Target, PCP, a peptidyl carrier protein from Streptomyces: MDTSTSTGDQELRAQVRDAVAQLLGTAPGEIPDDANLILLGLGSLEVMRLSSRWRRGGFPVDFDSLLSDPTVTGFSRALAEAKARSETTGGAA
Starting binder, a nanobody: QVQLQESGGGLVQAGGSLRLSCAASERSSSIRAVGWFRQGPGKEREFAAAILLIGGRTYYADSVKGRFTISRDNDKNTVYLQMNSLKPDDTAVYYCAARKSALVPTLFEESRYAYWGQGTQVTVSS

No binding was measured for anything described here; the structures and the effects of every change are computed predictions. Residues are numbered sequentially along each chain as shown, not by an antibody scheme.

The first mutant carried two replacements in the binder's third loop (CDR3), L103W and V104M. Together they were predicted to make binding far weaker, so the starting design remained the incumbent. L103 had packed against the target's E30 and L40, while V104 packed on L40 and shared a backbone-to-backbone hydrogen bond with it. With W103 and M104 the model could not settle on a reliable placement of the complex. Both new side chains are still hydrophobic but larger, so a poor fit is a plausible reason.

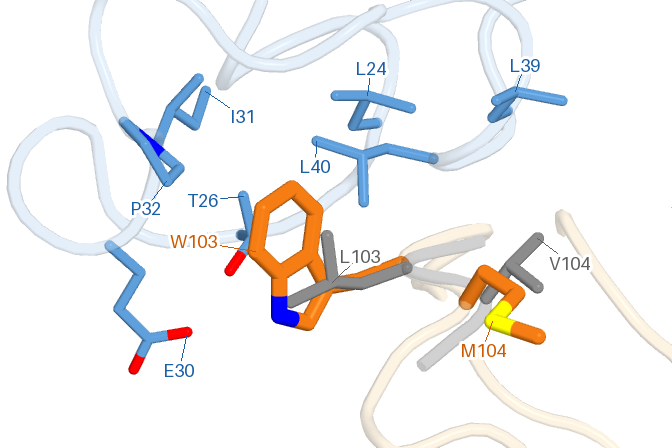
Close-up of L103W and V104M near the target's L24, E30 and L40, with the old side chains in gray, the new ones in orange and the target's residues in blue. Dashes in these pictures mark polar contacts in a single prediction; the discussion ignores those that don't recur across predictions.

The next mutant combined R32S in the first loop (CDR1) with V104G and P105Y in CDR3. It yielded a binder that, compared to the incumbent, was predicted to grip the target far less firmly, and it was set aside. The R32 side chain had hydrogen-bonded to the backbone of the target's Q22 and L23, and V104 and P105 had both packed on its L40. None of these contacts could be traced in the mutant, whose pose was uncertain. Serine is probably too short to replace arginine's reach, but the three replacements can't be judged separately.

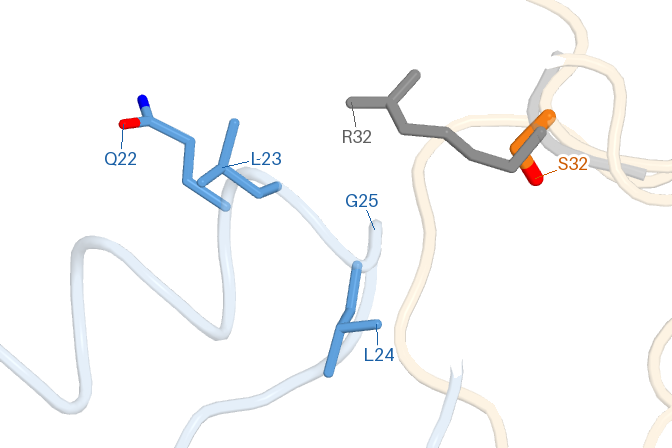
Close-up of R32S, laid onto the earlier design's pose, beside the target's Q22, L23, L24 and G25.

Two replacements in the second loop (CDR2) followed, L52F and R57Y. By prediction, this mutant should bind the target far less tightly than the incumbent, which was kept. L52 had packed on the target's G41. R57 had done more: its side chain hydrogen-bonded to the backbone of I38, G41 and L42, and also packed on G41. The model gave no dependable position for F52 or Y57 against the target. Arginine can make several hydrogen bonds at once and tyrosine cannot, which may be what was missed.

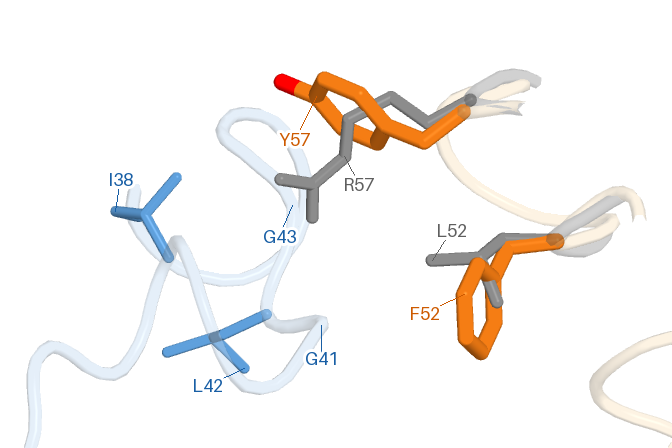
Close-up of L52F and R57Y, laid onto the earlier design's pose, beside the target's I38, G41, L42 and G43.

I54S in CDR2 was then paired with A102S in CDR3. With both introduced, the predicted affinity of the binder for the target rose, and the pair was carried forward as the new incumbent. I54 had packed its greasy side chain on the target's acidic E46; S54 hydrogen-bonded to E46 instead. A102 had packed on L24 and held it through a backbone-to-backbone hydrogen bond. S102 kept that bond, and its side chain added another to the L24 backbone. Elsewhere, R32 gained packing on G25 and L52 lost its packing on G41. Small polar side chains probably suit this polar patch better, though the two replacements were not separated.

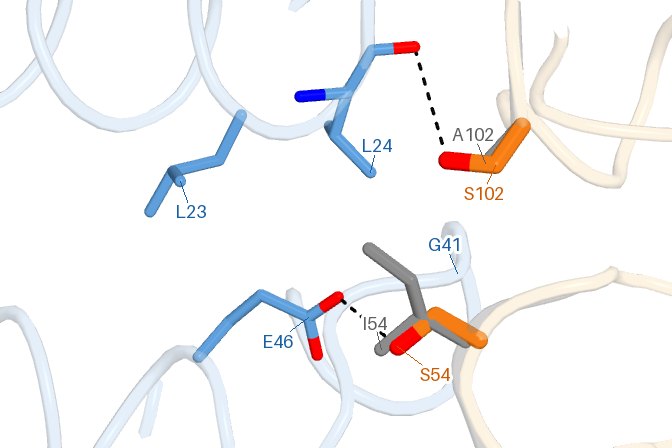
Close-up of I54S and A102S beside the target's L23, L24, G41 and E46.

S101N and L103I, both in CDR3, went into the new incumbent. Versus that incumbent, the mutant was predicted to be much the weaker binder, and neither replacement was kept. The S101 side chain had hydrogen-bonded to the backbone of the target's L24, and L103 had packed on T26, E30 and L40. After the change, the model lost confidence in where the binder sat. Isoleucine is as hydrophobic as leucine but branches differently, and asparagine is bulkier than serine, so shape may matter more than polarity here.

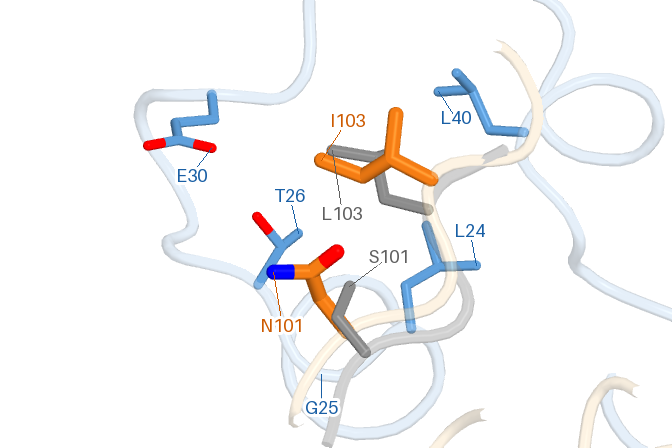
Close-up of S101N and L103I beside the target's L24, G25, T26, E30 and L40.

R57K and S102Y were built into the incumbent next. Toward the target, the mutant was predicted to be much the weaker binder, and the incumbent stood. R57 was still hydrogen-bonding to the backbone of I38, G41 and L42, and S102 was bonding to L24 through both its backbone and its side chain. The modelled pose was too unsure to show what K57 or Y102 did. Lysine keeps the positive charge but has fewer groups for hydrogen bonding, so charge alone is probably not what position 57 supplies.

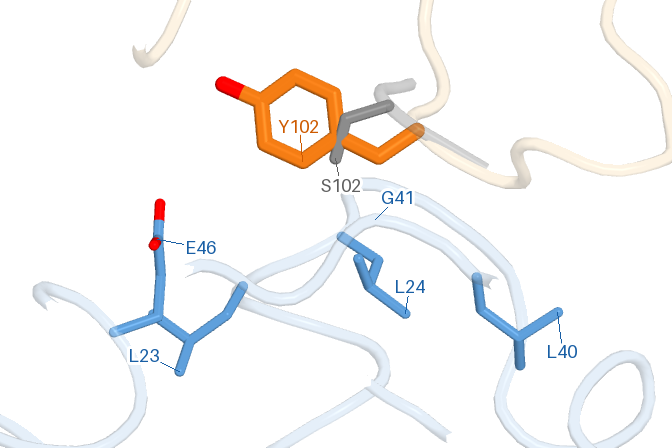
Close-up of S102Y beside the target's L23, L24, L40, G41 and E46.

S54L in CDR2 and R112K in CDR3 made predicted binding far weaker, and both were dropped. S54 had hydrogen-bonded to the target's E46, whereas L54 merely packed against it. R112 had formed a salt bridge with E30; K112 settled into no lasting contact with the target. The loss of that charge pairing is a likely contributor, although lysine is also positive, and the exchange at position 54 happened at the same time.

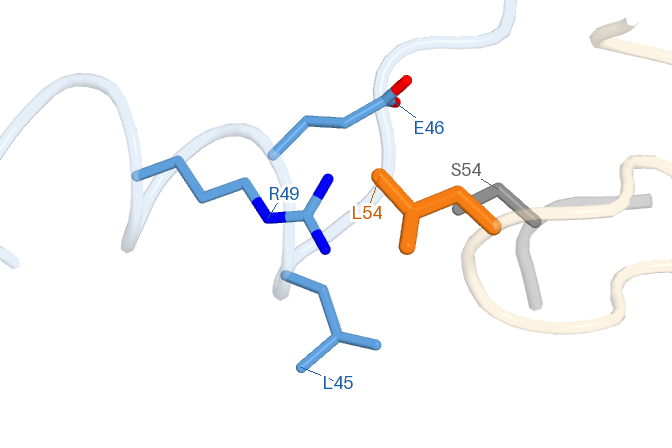
Close-up of S54L beside the target's L45, E46 and R49.

A mutant with R32T in CDR1 and R57N in CDR2 yielded a binder that, compared to the incumbent, was predicted to grip the target far less firmly. The incumbent was retained. Its R32 hydrogen-bonded to the backbone of Q22 and L23 and packed on L24 and G25, while R57 covered I38, G41 and L42. No trustworthy arrangement emerged for T32 or N57. Both are shorter and uncharged, and probably could not span the same stretches of target backbone.

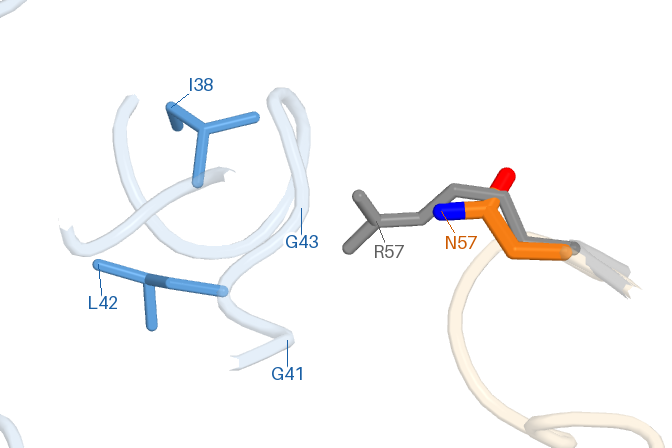
Close-up of R57N, laid onto the earlier design's pose, beside the target's I38, G41, L42 and G43.

Three replacements came together next: R32G in CDR1, and S101L and P105R in CDR3. This mutant should, by prediction, bind the target far less tightly than the incumbent, which again stayed in place. The change touched R32's contacts with Q22 through G25, the hydrogen bond from the S101 side chain to the L24 backbone, and P105's packing on L40. The model could not say where the new residues would lie. Glycine has no side chain to reach with and leucine's cannot hydrogen-bond, which would fit the drop, but no single replacement can be blamed.

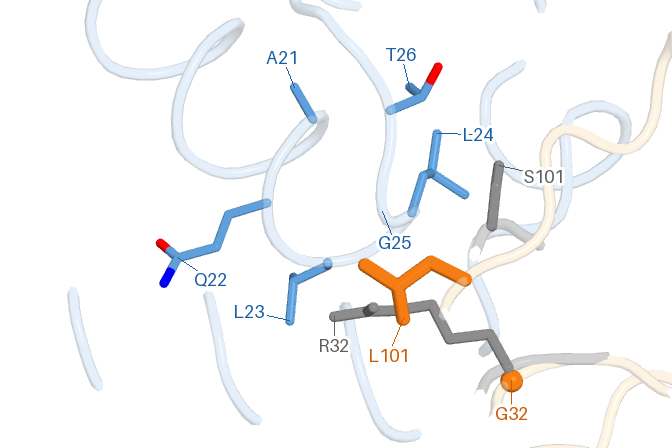
Close-up of R32G and S101L, laid onto the earlier design's pose, beside the target's A21, Q22, L23, L24, G25 and T26.

S29D in CDR1, S54L in CDR2 and S102A in CDR3 formed the following mutant. With them introduced, the predicted affinity of the binder for the target fell, plainly though not drastically, and the incumbent was kept. Position 29 made no lasting contact with the target before or after. L54 packed on E46 where S54 had hydrogen-bonded to it. A102 kept the backbone-to-backbone bond with L24 but lost the side-chain one, and R32 no longer packed on G25. The loss of two polar side-chain contacts is the likeliest reason.

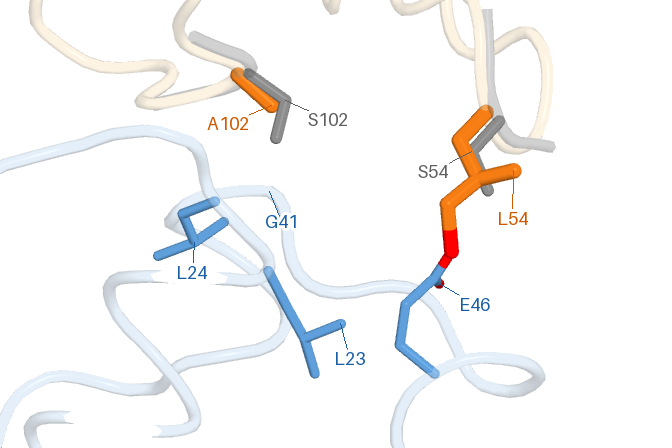
Close-up of S54L and S102A beside the target's L23, L24, G41 and E46.

S102Q and V104D, both in CDR3, came next. Versus the incumbent, this mutant was predicted to be much the weaker binder, and it went no further. S102 had held L24 through backbone and side chain, and V104 had packed on L40 while pairing with its backbone. The complex could not be placed with any assurance once Q102 and D104 were in. Aspartate puts a negative charge where valine had met a leucine, a probable mismatch, though glutamine may have contributed.

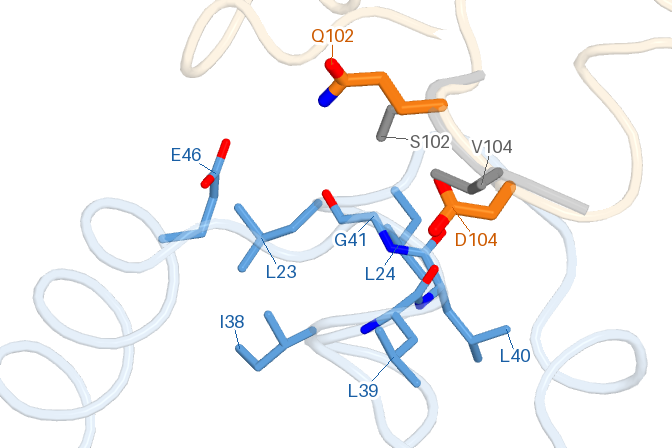
Close-up of S102Q and V104D, laid onto the earlier design's pose, beside the target's L23, L24, I38, L39, L40, G41 and E46.

Another mutant was built from the incumbent with R32K in CDR1 and S102A and L103F in CDR3. Toward the target, it was predicted to be the stronger binder, and all three replacements were carried forward. The contacts only partly explain this. K32 made just light contact with L23 and L24, A102 kept only its backbone bond to L24, and R57 lost its packing on G41 and its bond to the L42 backbone. On the other side, S101 gained a hydrogen bond to the G25 backbone, and F103 packed on the same T26, E30 and L40 as leucine had. Phenylalanine's larger hydrophobic surface may have helped.

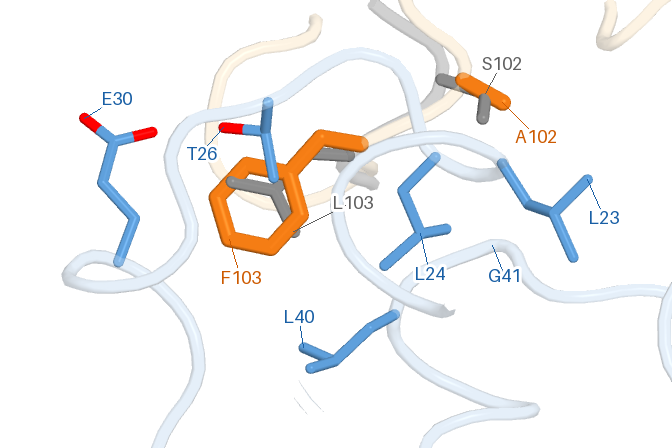
Close-up of S102A and L103F beside the target's L23, L24, T26, E30, L40 and G41.

S54T in CDR2 and P105A in CDR3 made predicted binding far weaker, so the incumbent carried on unchanged. S54 had hydrogen-bonded to E46, and P105 had packed on L40. Neither new residue could be positioned reliably. Threonine keeps serine's hydroxyl group, so the contacts do not explain why it would fail; alanine offers less surface to L40 than proline, which may have counted for more.

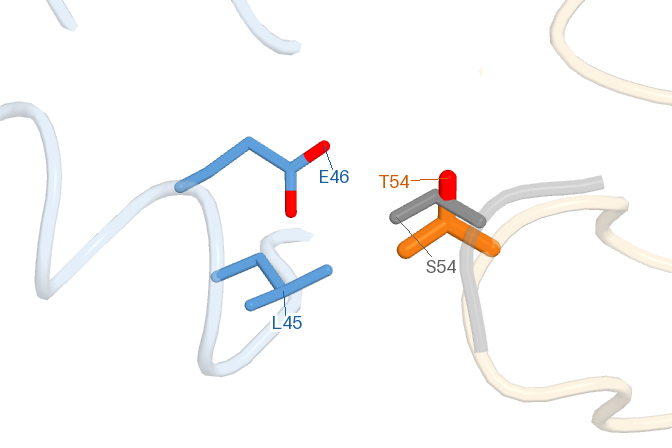
Close-up of S54T beside the target's L45 and E46.

K32L in CDR1 and V104Y in CDR3 yielded a binder that, compared to the incumbent, was predicted to grip the target far less firmly. Both were discarded. K32 had only grazed L23 and L24, so it had little contact to lose, while V104 had its packing and backbone pairing with L40. The modelled complex was left without a clear pose. Tyrosine is much larger than valine and probably did not fit in its place.

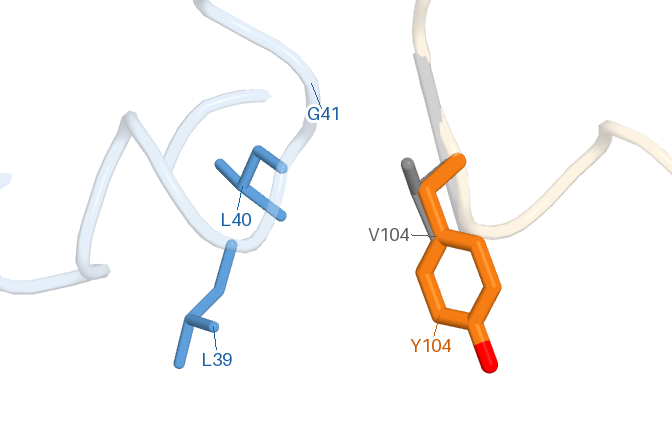
Close-up of V104Y beside the target's L39, L40 and G41.

S28D in CDR1 was combined with A102R in CDR3. This mutant should, by prediction, bind the target more tightly than the incumbent, and it took over that role with both replacements. Position 28 touched nothing steadily before or after. A102 had offered only its backbone bond to L24. R102 kept that bond, packed on L24 and E46, formed a salt bridge with E46 and hydrogen-bonded through its side chain to the G41 backbone. R57 regained its packing on G41 and its bond to the L42 backbone, and F103 gained a backbone-to-backbone bond with L24. The pairing of opposite charges at E46 is the most likely source of the gain.

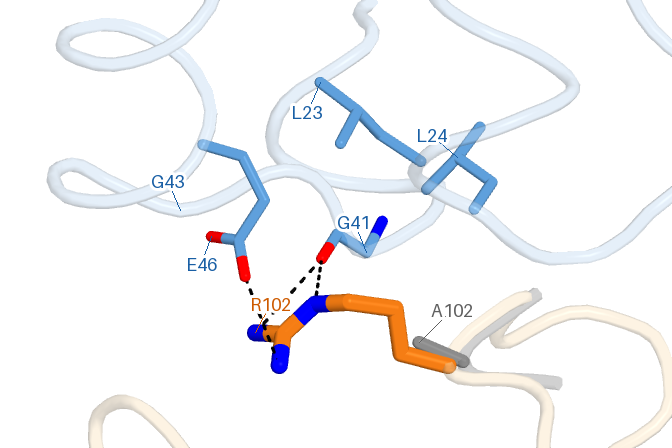
Close-up of A102R beside the target's L23, L24, G41, G43 and E46.

S101H and P105L were then tried in CDR3. With them introduced, the predicted affinity of the binder for the target fell sharply, and the incumbent was left as it was. The S101 side chain had been hydrogen-bonding to the backbone of L24 and G25 and packing on G25, with P105 resting on L40. No firm pose was found for H101 or L105. Histidine is much bulkier than serine and may not fit so close to the target's backbone.

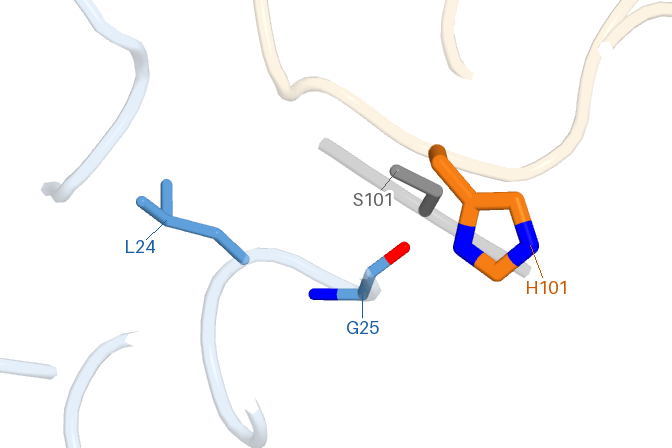
Close-up of S101H beside the target's L24 and G25.

The last mutant paired S54R in CDR2 with R102K in CDR3. Versus the incumbent, it was predicted to be much the weaker binder, and neither replacement was adopted. S54 had by then only skimmed L45 and E46; R54 brought a positive charge close to the target's own R49. K102 kept the salt bridge with E46, the bonds to L24 and G41 and the packing on L24, but no longer packed on E46. Repulsion between like charges at R49 is the likelier reason, since K102 preserved most of its contacts.

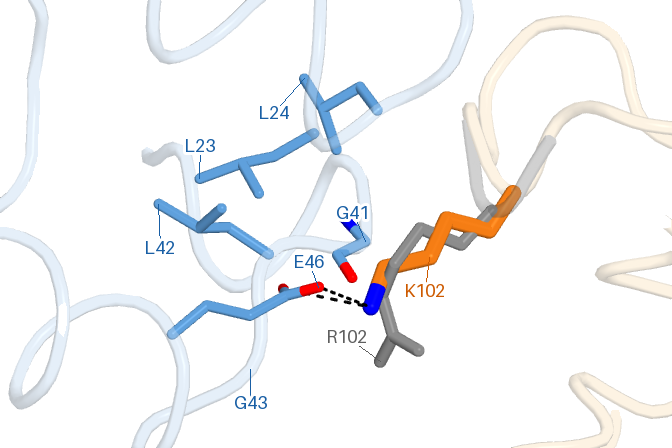
Close-up of R102K beside the target's L23, L24, G41, L42, G43 and E46.

The best design overall was therefore the mutant that introduced S28D and A102R. It differs from the start by S28D, R32K, I54S, A102R and L103F, and is predicted to bind far more strongly: QVQLQESGGGLVQAGGSLRLSCAASERDSSIKAVGWFRQGPGKEREFAAAILLSGGRTYYADSVKGRFTISRDNDKNTVYLQMNSLKPDDTAVYYCAARKSRFVPTLFEESRYAYWGQGTQVTVSS

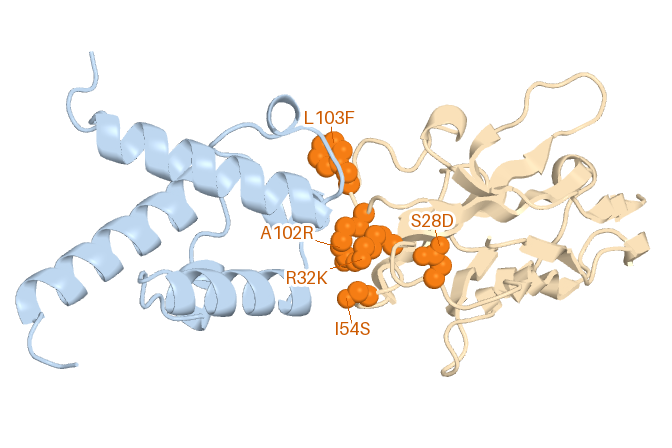
The whole final complex, with the target in pale blue, the binder in pale orange and the side chains that differ from the start as orange spheres.

The predictions favor a binder that meets this target mainly through CDR3, with R57 of CDR2 in support. Every mutant combined replacements, so these lessons belong to positions seen in company, not to edits tested alone.

Against the target's L40, the predictions favor V104 and P105 unchanged: every mutant that altered either one fell far behind, whether the newcomer was larger, smaller or charged. Position 103 wants a hydrophobic side chain of the right shape to cover T26, E30 and L40. Phenylalanine came with a gain, tryptophan and isoleucine with large losses.

The exposed backbone of the target wants hydrogen-bonding partners. R57 serves I38, G41 and L42, and tyrosine, lysine and asparagine all accompanied large losses there. S101 serves L24 and G25, where small and polar appears best.

The acidic E46 favors a positive partner at position 102, and arginine, which also reaches G41, is the best supported choice. At position 54, serine is favored over leucine, threonine or arginine, and a positive charge there risks repulsion from R49. K32 also lies near R49 in the final model, a possible weak spot, although lysine arrived with a gain and the uncharged replacements at position 32 all came with large losses. R112 is best left alone too, on the thinner evidence of one mutant.